The target is a phage tail protein, or possibly one domain of it.

Target sequence: MTPASYVRSILVNKISQLPNLSAEHIHAFFVGNDLTNTDPILVITELPDYSQDYGNSRPVSVKKQVQIEFYYPKDYQEDMSAIEQAVKDLLLANDLYCNSDAGHVLTPDTQNIENTLKFIYTKEEI

Starting minibinder sequence: MSAEEYFFLLLEQVRELAREMKRRGPVTQEDLVRFARRFVRERAETLRREYGIDLPEGSRARHVYTIKFYKEALRIVNQ

Structure prediction before any mutation:
């Protein structure tokens, strides 16, 4: 399972623990045809490997890095920090650690609110 | 070609056009926003007709696509 699909599966499997989020609005890489006007859209993508651990000159584990982009509706009034904290907490419970939080910014095109979180986790090589 | 494959092709086209923009001189945020809006506008009909992706003007979907292309162009310009 790819890192992005893996992270998506964690969020979707525990969607009831995530306020204001719906599984159909959480995507790995490609948004497709998501026409929601009311719900946050999450897009999960992979970043280059964060680090590799070696044994006997071969990798024995790799630190994978993913990012989650949060695209909020215009004039969104729900507690975005609570949504993002719930995602951080769920991923932490699955040993994914948030190592970057870009903060809430207005997009330059339509002035929608957006944030990006980055996470790392260790994947063991067989 | 799938819709996903076409989307990745569009990202590659964004990269090439952004490299051209960088070679021509300084690129402002306003330049990148204008570029991303135009890029999506020119491809919206193809996305709808050929790939079933409907990006009507003013929609959230169109915004998300525009921002993803904006971000990719920004990344290239800042290399």
């Amino acid at each position: 399972m790819t890192p992005a699909s893996y992270v998506r599966s964690i969020l979707v499997n525990k969607i009831s623990q995530l306020p204001n989020l719906s599984a159909e609005h959480i995507h790995a890489f490609f948004v497709g045809n998501d026409l929601t006007n009311t719900d946050p859209i999450l897009v999960i993508t992979e970043l280059p490997d964060y680090s590799q651990d070696y044994g006997n000159s071969r990798p024995v584990s790799v630190k994978k890095q993913v990012q989650i982009e949060f695209y909020y509706p215009k004039d969104y009034q729900e507690d975005m920090s609570a949504i993002e904290q719930a995602v951080k907490d769920l991923l932490l419970a699955n040993d994914l650690y948030c190592n970057s939080d870009a903060g809430h910014v207005l997009t330059p095109d339509t002035q929608n609110i957006e944030n990006t979180l980055k996470f790392i986790y260790t994947k063991e090589e067989i | 070609m799938s819709a996903e494959e076409y989307f990745f092709l569009l990202l590659e086209q964004v990269r090439e056009l952004a490299r051209e923009m960088k070679r021509r001189g300084p690129v402002t945020q306003e330049d990148l926003v204008r570029f991303a809006r135009r890029f999506v506008r020119e491809r919206a009909e193809t996305l709808r007709r050929e790939y079933g992706i409907d990006l009507p003007e003013g929609s959230r979907a169109r915004h998300v696509y525009t921002i993803k292309f904006y971000k990719e162009a920004l990344r290239i310009v800042n290399q």

All structures and binding changes here are computer predictions for each variant, not measurements.

Is the variant changing the binder's phenylalanine 7 to tyrosine predicted to bind worse than the template, the best design so far?

Prediction: No, it is far better, and becomes the template. In the binder's first helix, either ring rests against target Phe30. The added hydroxyl has no evident partner, so local contacts do not explain the gain. Farther off, binder Lys68 gains packing against target Tyr71, and binder Lys71 a hydrogen bond to it.

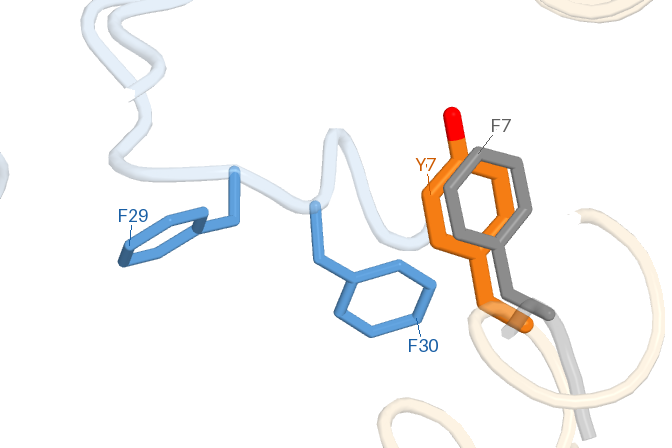
Phenylalanine 7 to tyrosine, with the old side chain gray, the new one orange, and target Phe29 and Phe30 blue. Dashes in these pictures mark polar contacts in a single prediction; a bond that most other predictions lack is treated as absent in the text.

After changing glycine 52 to serine, how well is the binder expected to bind?

Prediction: Probably less well than before, so glycine stays. This loop position keeps its backbone hydrogen bond to target Asn33, while binder His63 loses one to target Thr107. The loop may need a backbone shape that glycine adopts more easily.

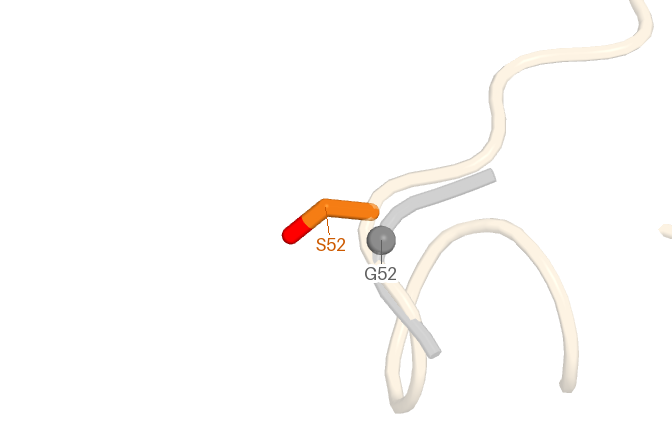
Glycine 52 to serine, with no target residue near enough to draw.

Up, down, or flat: predicted binding after changing lysine 68 to methionine?

Prediction: Flat, and the template stands. In the third helix, lysine forms a salt bridge with target Glu69 and lies against target Tyr71. Methionine trades both for contact with target Val31 and Val43, and the new hydrophobic packing may roughly repay the loss.

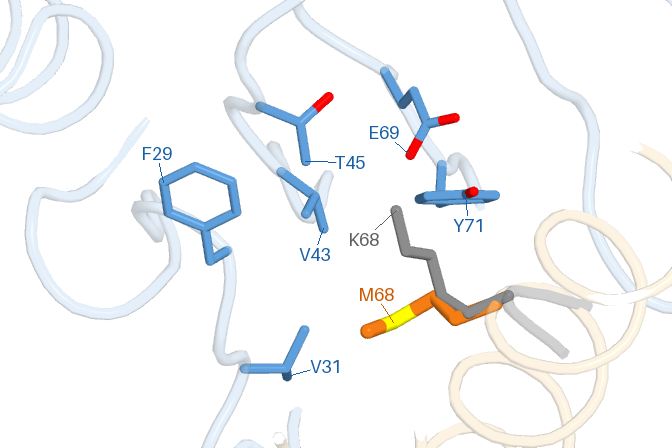
Lysine 68 to methionine, near target Val31, Val43, Glu69 and Tyr71.

Where does changing lysine 68 to leucine leave predicted binding relative to the template?

Prediction: Ahead, and this variant becomes the template. Leucine also gives up the salt bridge to target Glu69, but reaches target Val43 while staying against Tyr71. Contacts elsewhere shift just as they do with methionine, which suggests that leucine's advantage lies in its fit between these two residues.

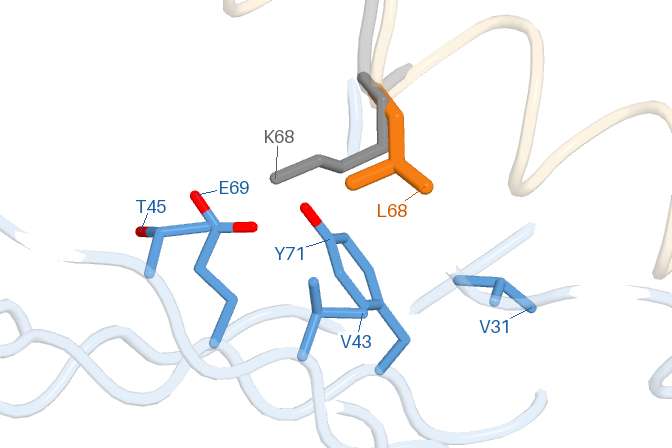
Lysine 68 to leucine, near target Val43, Glu69 and Tyr71.

Does changing isoleucine 67 to tyrosine reduce predicted binding?

Prediction: Yes, it does, so isoleucine stays. From the third helix, isoleucine touches target Tyr71, Thr107 and Asp109. Tyrosine keeps the first two and exchanges Asp109 for Pro108 and Glu114, while binder Gln29 comes away from target Pro108. Despite its wider reach, the rigid ring may fit this space awkwardly.

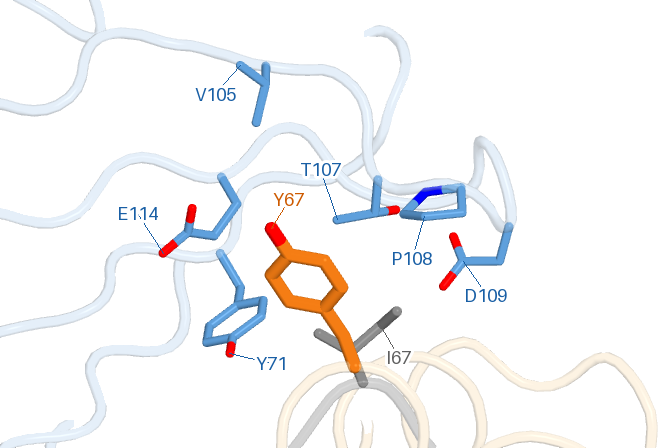
Isoleucine 67 to tyrosine, near target Tyr71, Thr107, Pro108 and Glu114.

How does the variant changing glutamate 4 to asparagine compare with the template in predicted affinity?

Prediction: It falls short and is dropped. Both residues lie against target Phe30 from the first helix, so the contacts offer no explanation. Asparagine generally favors helices less than glutamate does, which could matter here.

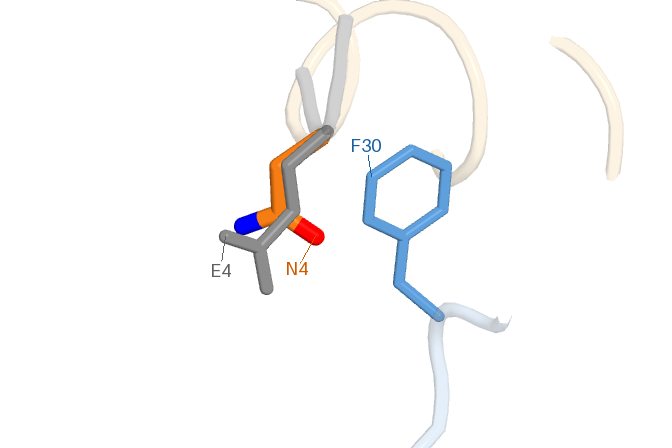
Glutamate 4 to asparagine, beside target Phe30.

Is the variant changing tyrosine 7 to arginine predicted to bind worse than the template?

Prediction: Yes, far worse, and tyrosine stays. Arginine still touches target Phe30, and adds packing against target Phe29 and a hydrogen bond to its backbone. However, binder Glu4 slips from Phe30 to Phe29, and binder Gln29 leaves target Pro108. A flexible, charged chain may seat the helix less well than a ring does.

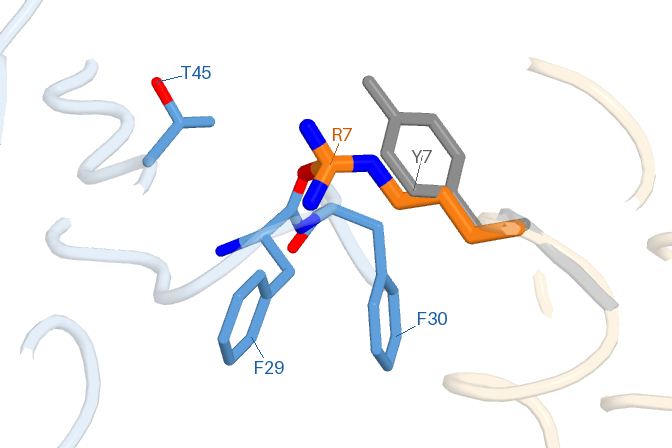
Tyrosine 7 to arginine, near target Phe29 and Phe30, with the old binder overlaid on the new pose.

After changing isoleucine 67 to methionine, how well is the binder expected to bind?

Prediction: Probably about as well as before, so the template is unchanged. Methionine keeps the contacts with target Tyr71, Thr107 and Asp109 and adds Pro108. Elsewhere, binder Arg37 and His63 gain polar contacts while binder Arg60 loses one. A flexible hydrophobic chain seems to serve as well as isoleucine here.

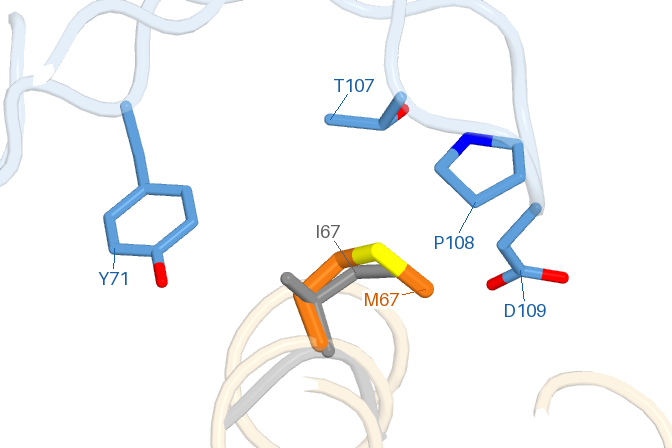
Isoleucine 67 to methionine, near target Tyr71, Thr107, Pro108 and Asp109.

Up, down, or flat: predicted binding after changing tyrosine 7 to phenylalanine?

Prediction: Down, so tyrosine remains. The ring still meets target Phe30, and binder Leu68 even gains contact with target Val31. Tyrosine thus beats phenylalanine with either lysine or leucine at binder position 68, though the contacts do not show why the hydroxyl helps.

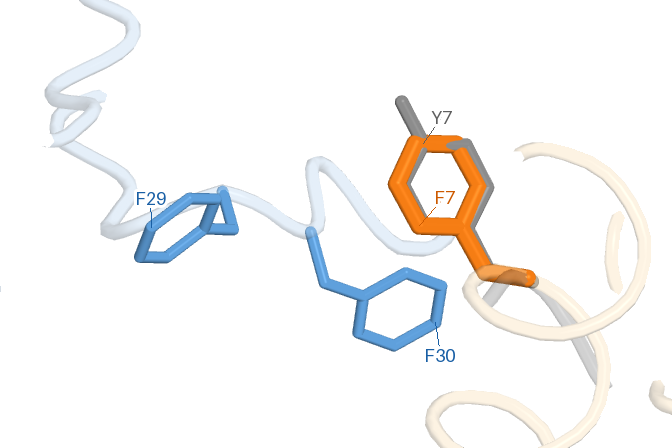
Tyrosine 7 to phenylalanine, near target Phe29 and Phe30.

Where does changing tyrosine 65 to leucine leave predicted binding relative to the template?

Prediction: Far behind, and the variant is discarded. This third-helix tyrosine presses against target Val31 and hydrogen bonds to the backbone of target Gly32. Leucine, shorter and without a hydroxyl, only grazes target Phe30 and Val31. Losing both the packing and the polar anchor probably accounts for the drop.

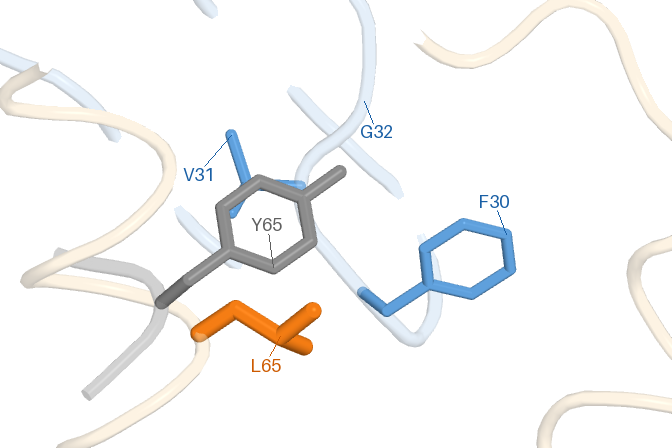
Tyrosine 65 to leucine, near target Phe30, Val31 and Gly32.

Does changing leucine 68 to valine reduce predicted binding?

Prediction: Yes, greatly, so leucine stays. Leucine sits against target Val43 and Tyr71, whereas valine, one carbon shorter, loses Val43 and only brushes Val31 and Tyr71. Hydrophobic character alone seems insufficient, since even the longer, charged lysine does not appear to leave such a gap against Tyr71.

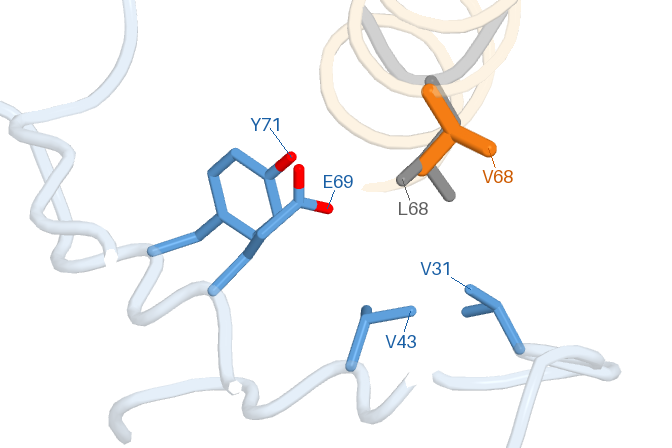
Leucine 68 to valine, near target Val31, Val43 and Tyr71.

How does the variant changing aspartate 54 to leucine compare with the template in predicted affinity?

Prediction: It matches the template closely and is not adopted. This loop residue hydrogen bonds to target Asn33 through its backbone, which may be why the side chain matters little. Leucine keeps that bond and adds contact with target Leu35, to no evident benefit.

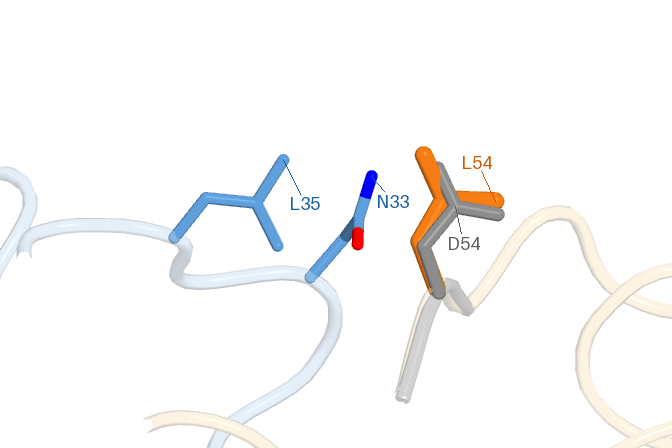
Aspartate 54 to leucine, near target Asn33 and Leu35.

Is the variant changing lysine 71 to glutamine predicted to bind worse than the template?

Prediction: Yes, it is worse, and lysine stays. From the third helix, lysine forms salt bridges with target Glu69 and Glu114. Neutral glutamine makes neither and has only glancing contact with target Glu69 and Tyr71. This acidic pair appears to favor a long, positively charged partner.

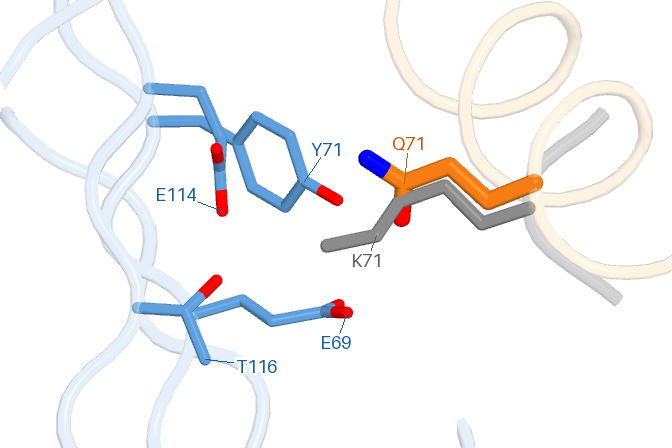
Lysine 71 to glutamine, near target Glu69, Tyr71 and Glu114.

After changing isoleucine 67 to arginine, how well is the binder expected to bind?

Prediction: Probably about as well as before, and isoleucine is kept. Arginine still lies along target Tyr71 and Thr107, and replaces the Asp109 contact with a salt bridge to target Glu114. Binder Gln29 and Tyr70 both lose touch with target Pro108, perhaps cancelling the benefit.

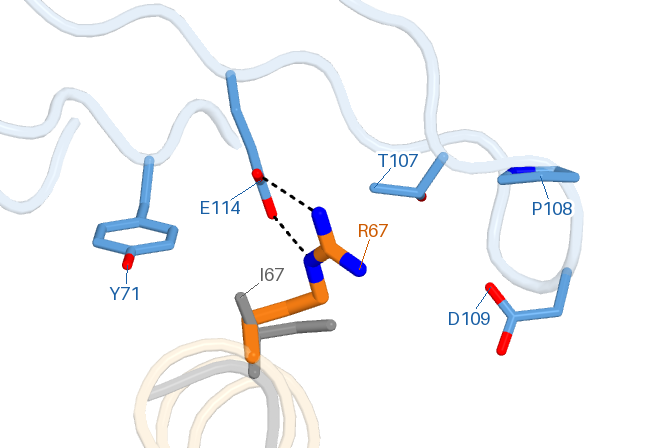
Isoleucine 67 to arginine, near target Tyr71, Thr107, Asp109 and Glu114.

Up, down, or flat: predicted binding after changing histidine 63 to asparagine?

Prediction: Flat, so histidine stays. Either residue touches target Gln111 from the third helix. Binder Ile67 gains contact with target Asn112, and binder Gln29 loses target Pro108. In this template, a smaller polar side chain seems able to do histidine's job.

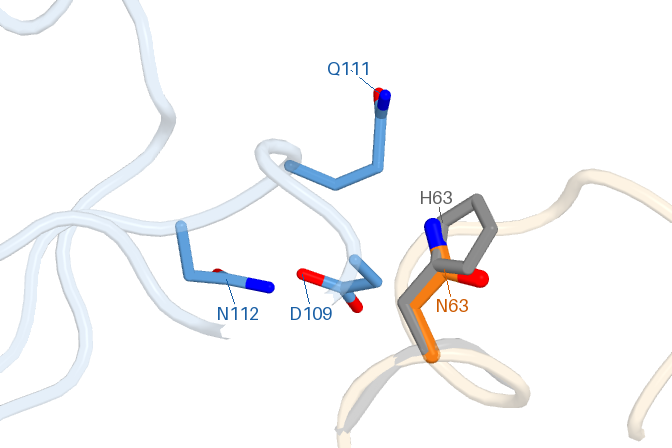
Histidine 63 to asparagine, near target Asp109, Gln111 and Asn112.

Where does changing tyrosine 7 to leucine leave predicted binding relative to the template?

Prediction: Far behind, and tyrosine is retained. Leucine still touches target Phe30, but binder Glu4 loses that residue, binder Arg60 loses target Asn37, and binder Leu68 loses target Val43. Since arginine also does very poorly and phenylalanine suffers less, an aromatic ring here may help position the wider interface.

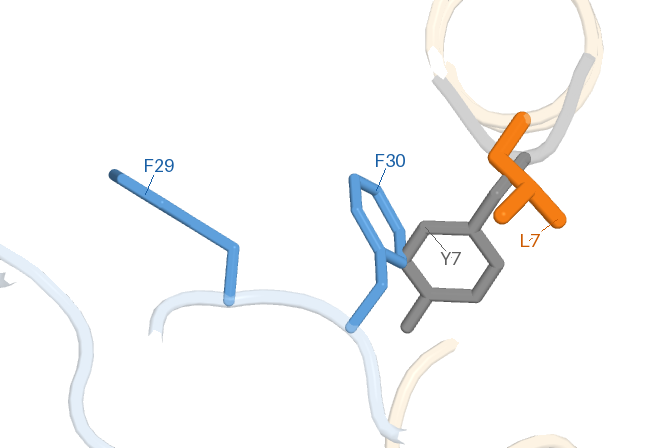
Tyrosine 7 to leucine, near target Phe29 and Phe30.

Does changing arginine 60 to histidine reduce predicted binding?

Prediction: No, it increases it, and this variant becomes the template. In the third helix, both residues hydrogen bond to the backbones of target Asp39 and Tyr71 and touch target Ile41 and Pro73. Histidine gives up hydrogen bonds to target Thr36 and Asn112, but adds packing against target Pro40 and Tyr72, and its own backbone bonds to target Asn37. The compact ring seems to nest better here. Binder Arg37 also regains a salt bridge to target Asp109, which may contribute.

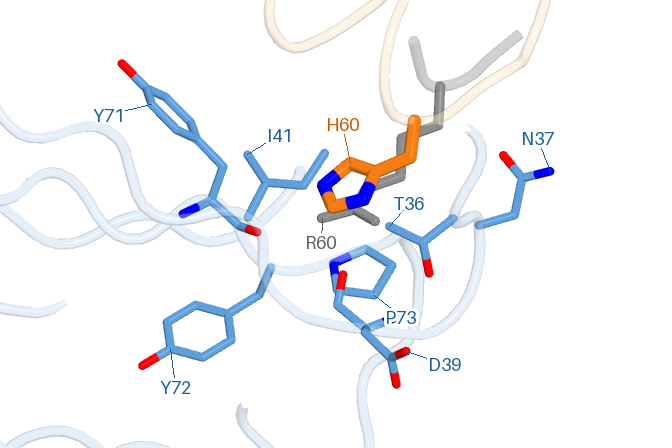
Arginine 60 to histidine, near target Asn37, Asp39, Ile41, Tyr71, Tyr72 and Pro73.

With His60 in the binder, how does the variant changing isoleucine 67 to arginine compare with the template in predicted affinity?

Prediction: It matches the template closely, so isoleucine stays. Arginine keeps target Tyr71 and Thr107, and exchanges contact with target Pro108 for a salt bridge to target Glu114. Binder Tyr70 also leaves Pro108, and binder His63 loses a hydrogen bond to Thr107. As before, the gain and losses seem to balance.

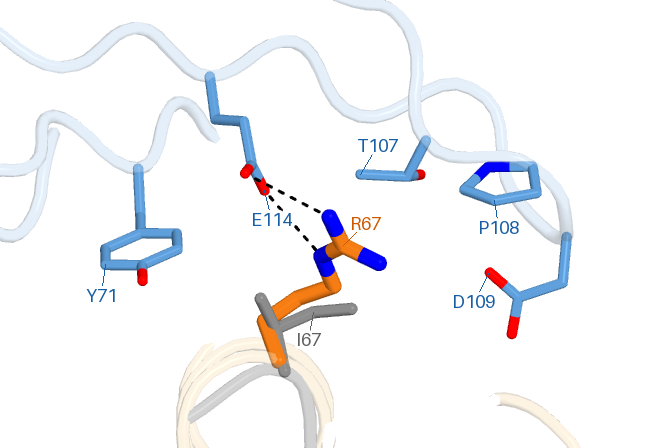
Isoleucine 67 to arginine, near target Tyr71, Thr107, Pro108 and Glu114.

The best design overall carries three changes: phenylalanine 7 to tyrosine, lysine 68 to leucine and arginine 60 to histidine. It is predicted to bind far better than the starting design, with a confidently modelled interface.

Final sequence: MSAEEYYFLLLEQVRELAREMKRRGPVTQEDLVRFARRFVRERAETLRREYGIDLPEGSHARHVYTILFYKEALRIVNQ

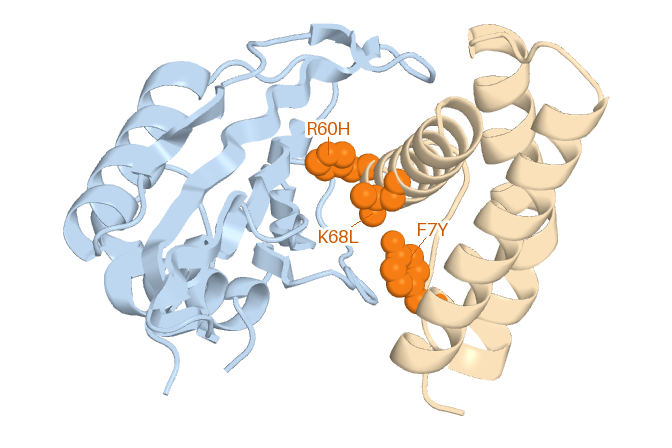
The whole final complex, with the target pale blue, the binder pale orange, and side chains that differ from the start as orange spheres.

The predictions favor a binder that covers the target's Phe30 to Gly32 loop with two tyrosines: Tyr7 against target Phe30, and Tyr65 against target Val31 with a hydrogen bond to the Gly32 backbone. The third helix carries much of the rest. Binder position 68 does best with leucine, hydrophobic and long enough to meet target Val43 and Tyr71. Position 71 calls for a positive charge facing target Glu69 and Glu114, and position 60 prefers histidine to arginine, combining backbone hydrogen bonds with packing around target Pro40, Ile41, Tyr72 and Pro73.

There is more freedom at binder position 54, which accepts leucine, at 63, which accepts asparagine in the template tested, and at 67, which accepts methionine or arginine but not tyrosine. The predictions argue against nonaromatic residues at 7, leucine at 65, valine at 68 and glutamine at 71, and for keeping the binder's Glu4 and Gly52. An extra contact or salt bridge does not by itself improve predicted binding, so each change has to be weighed against what it disturbs elsewhere.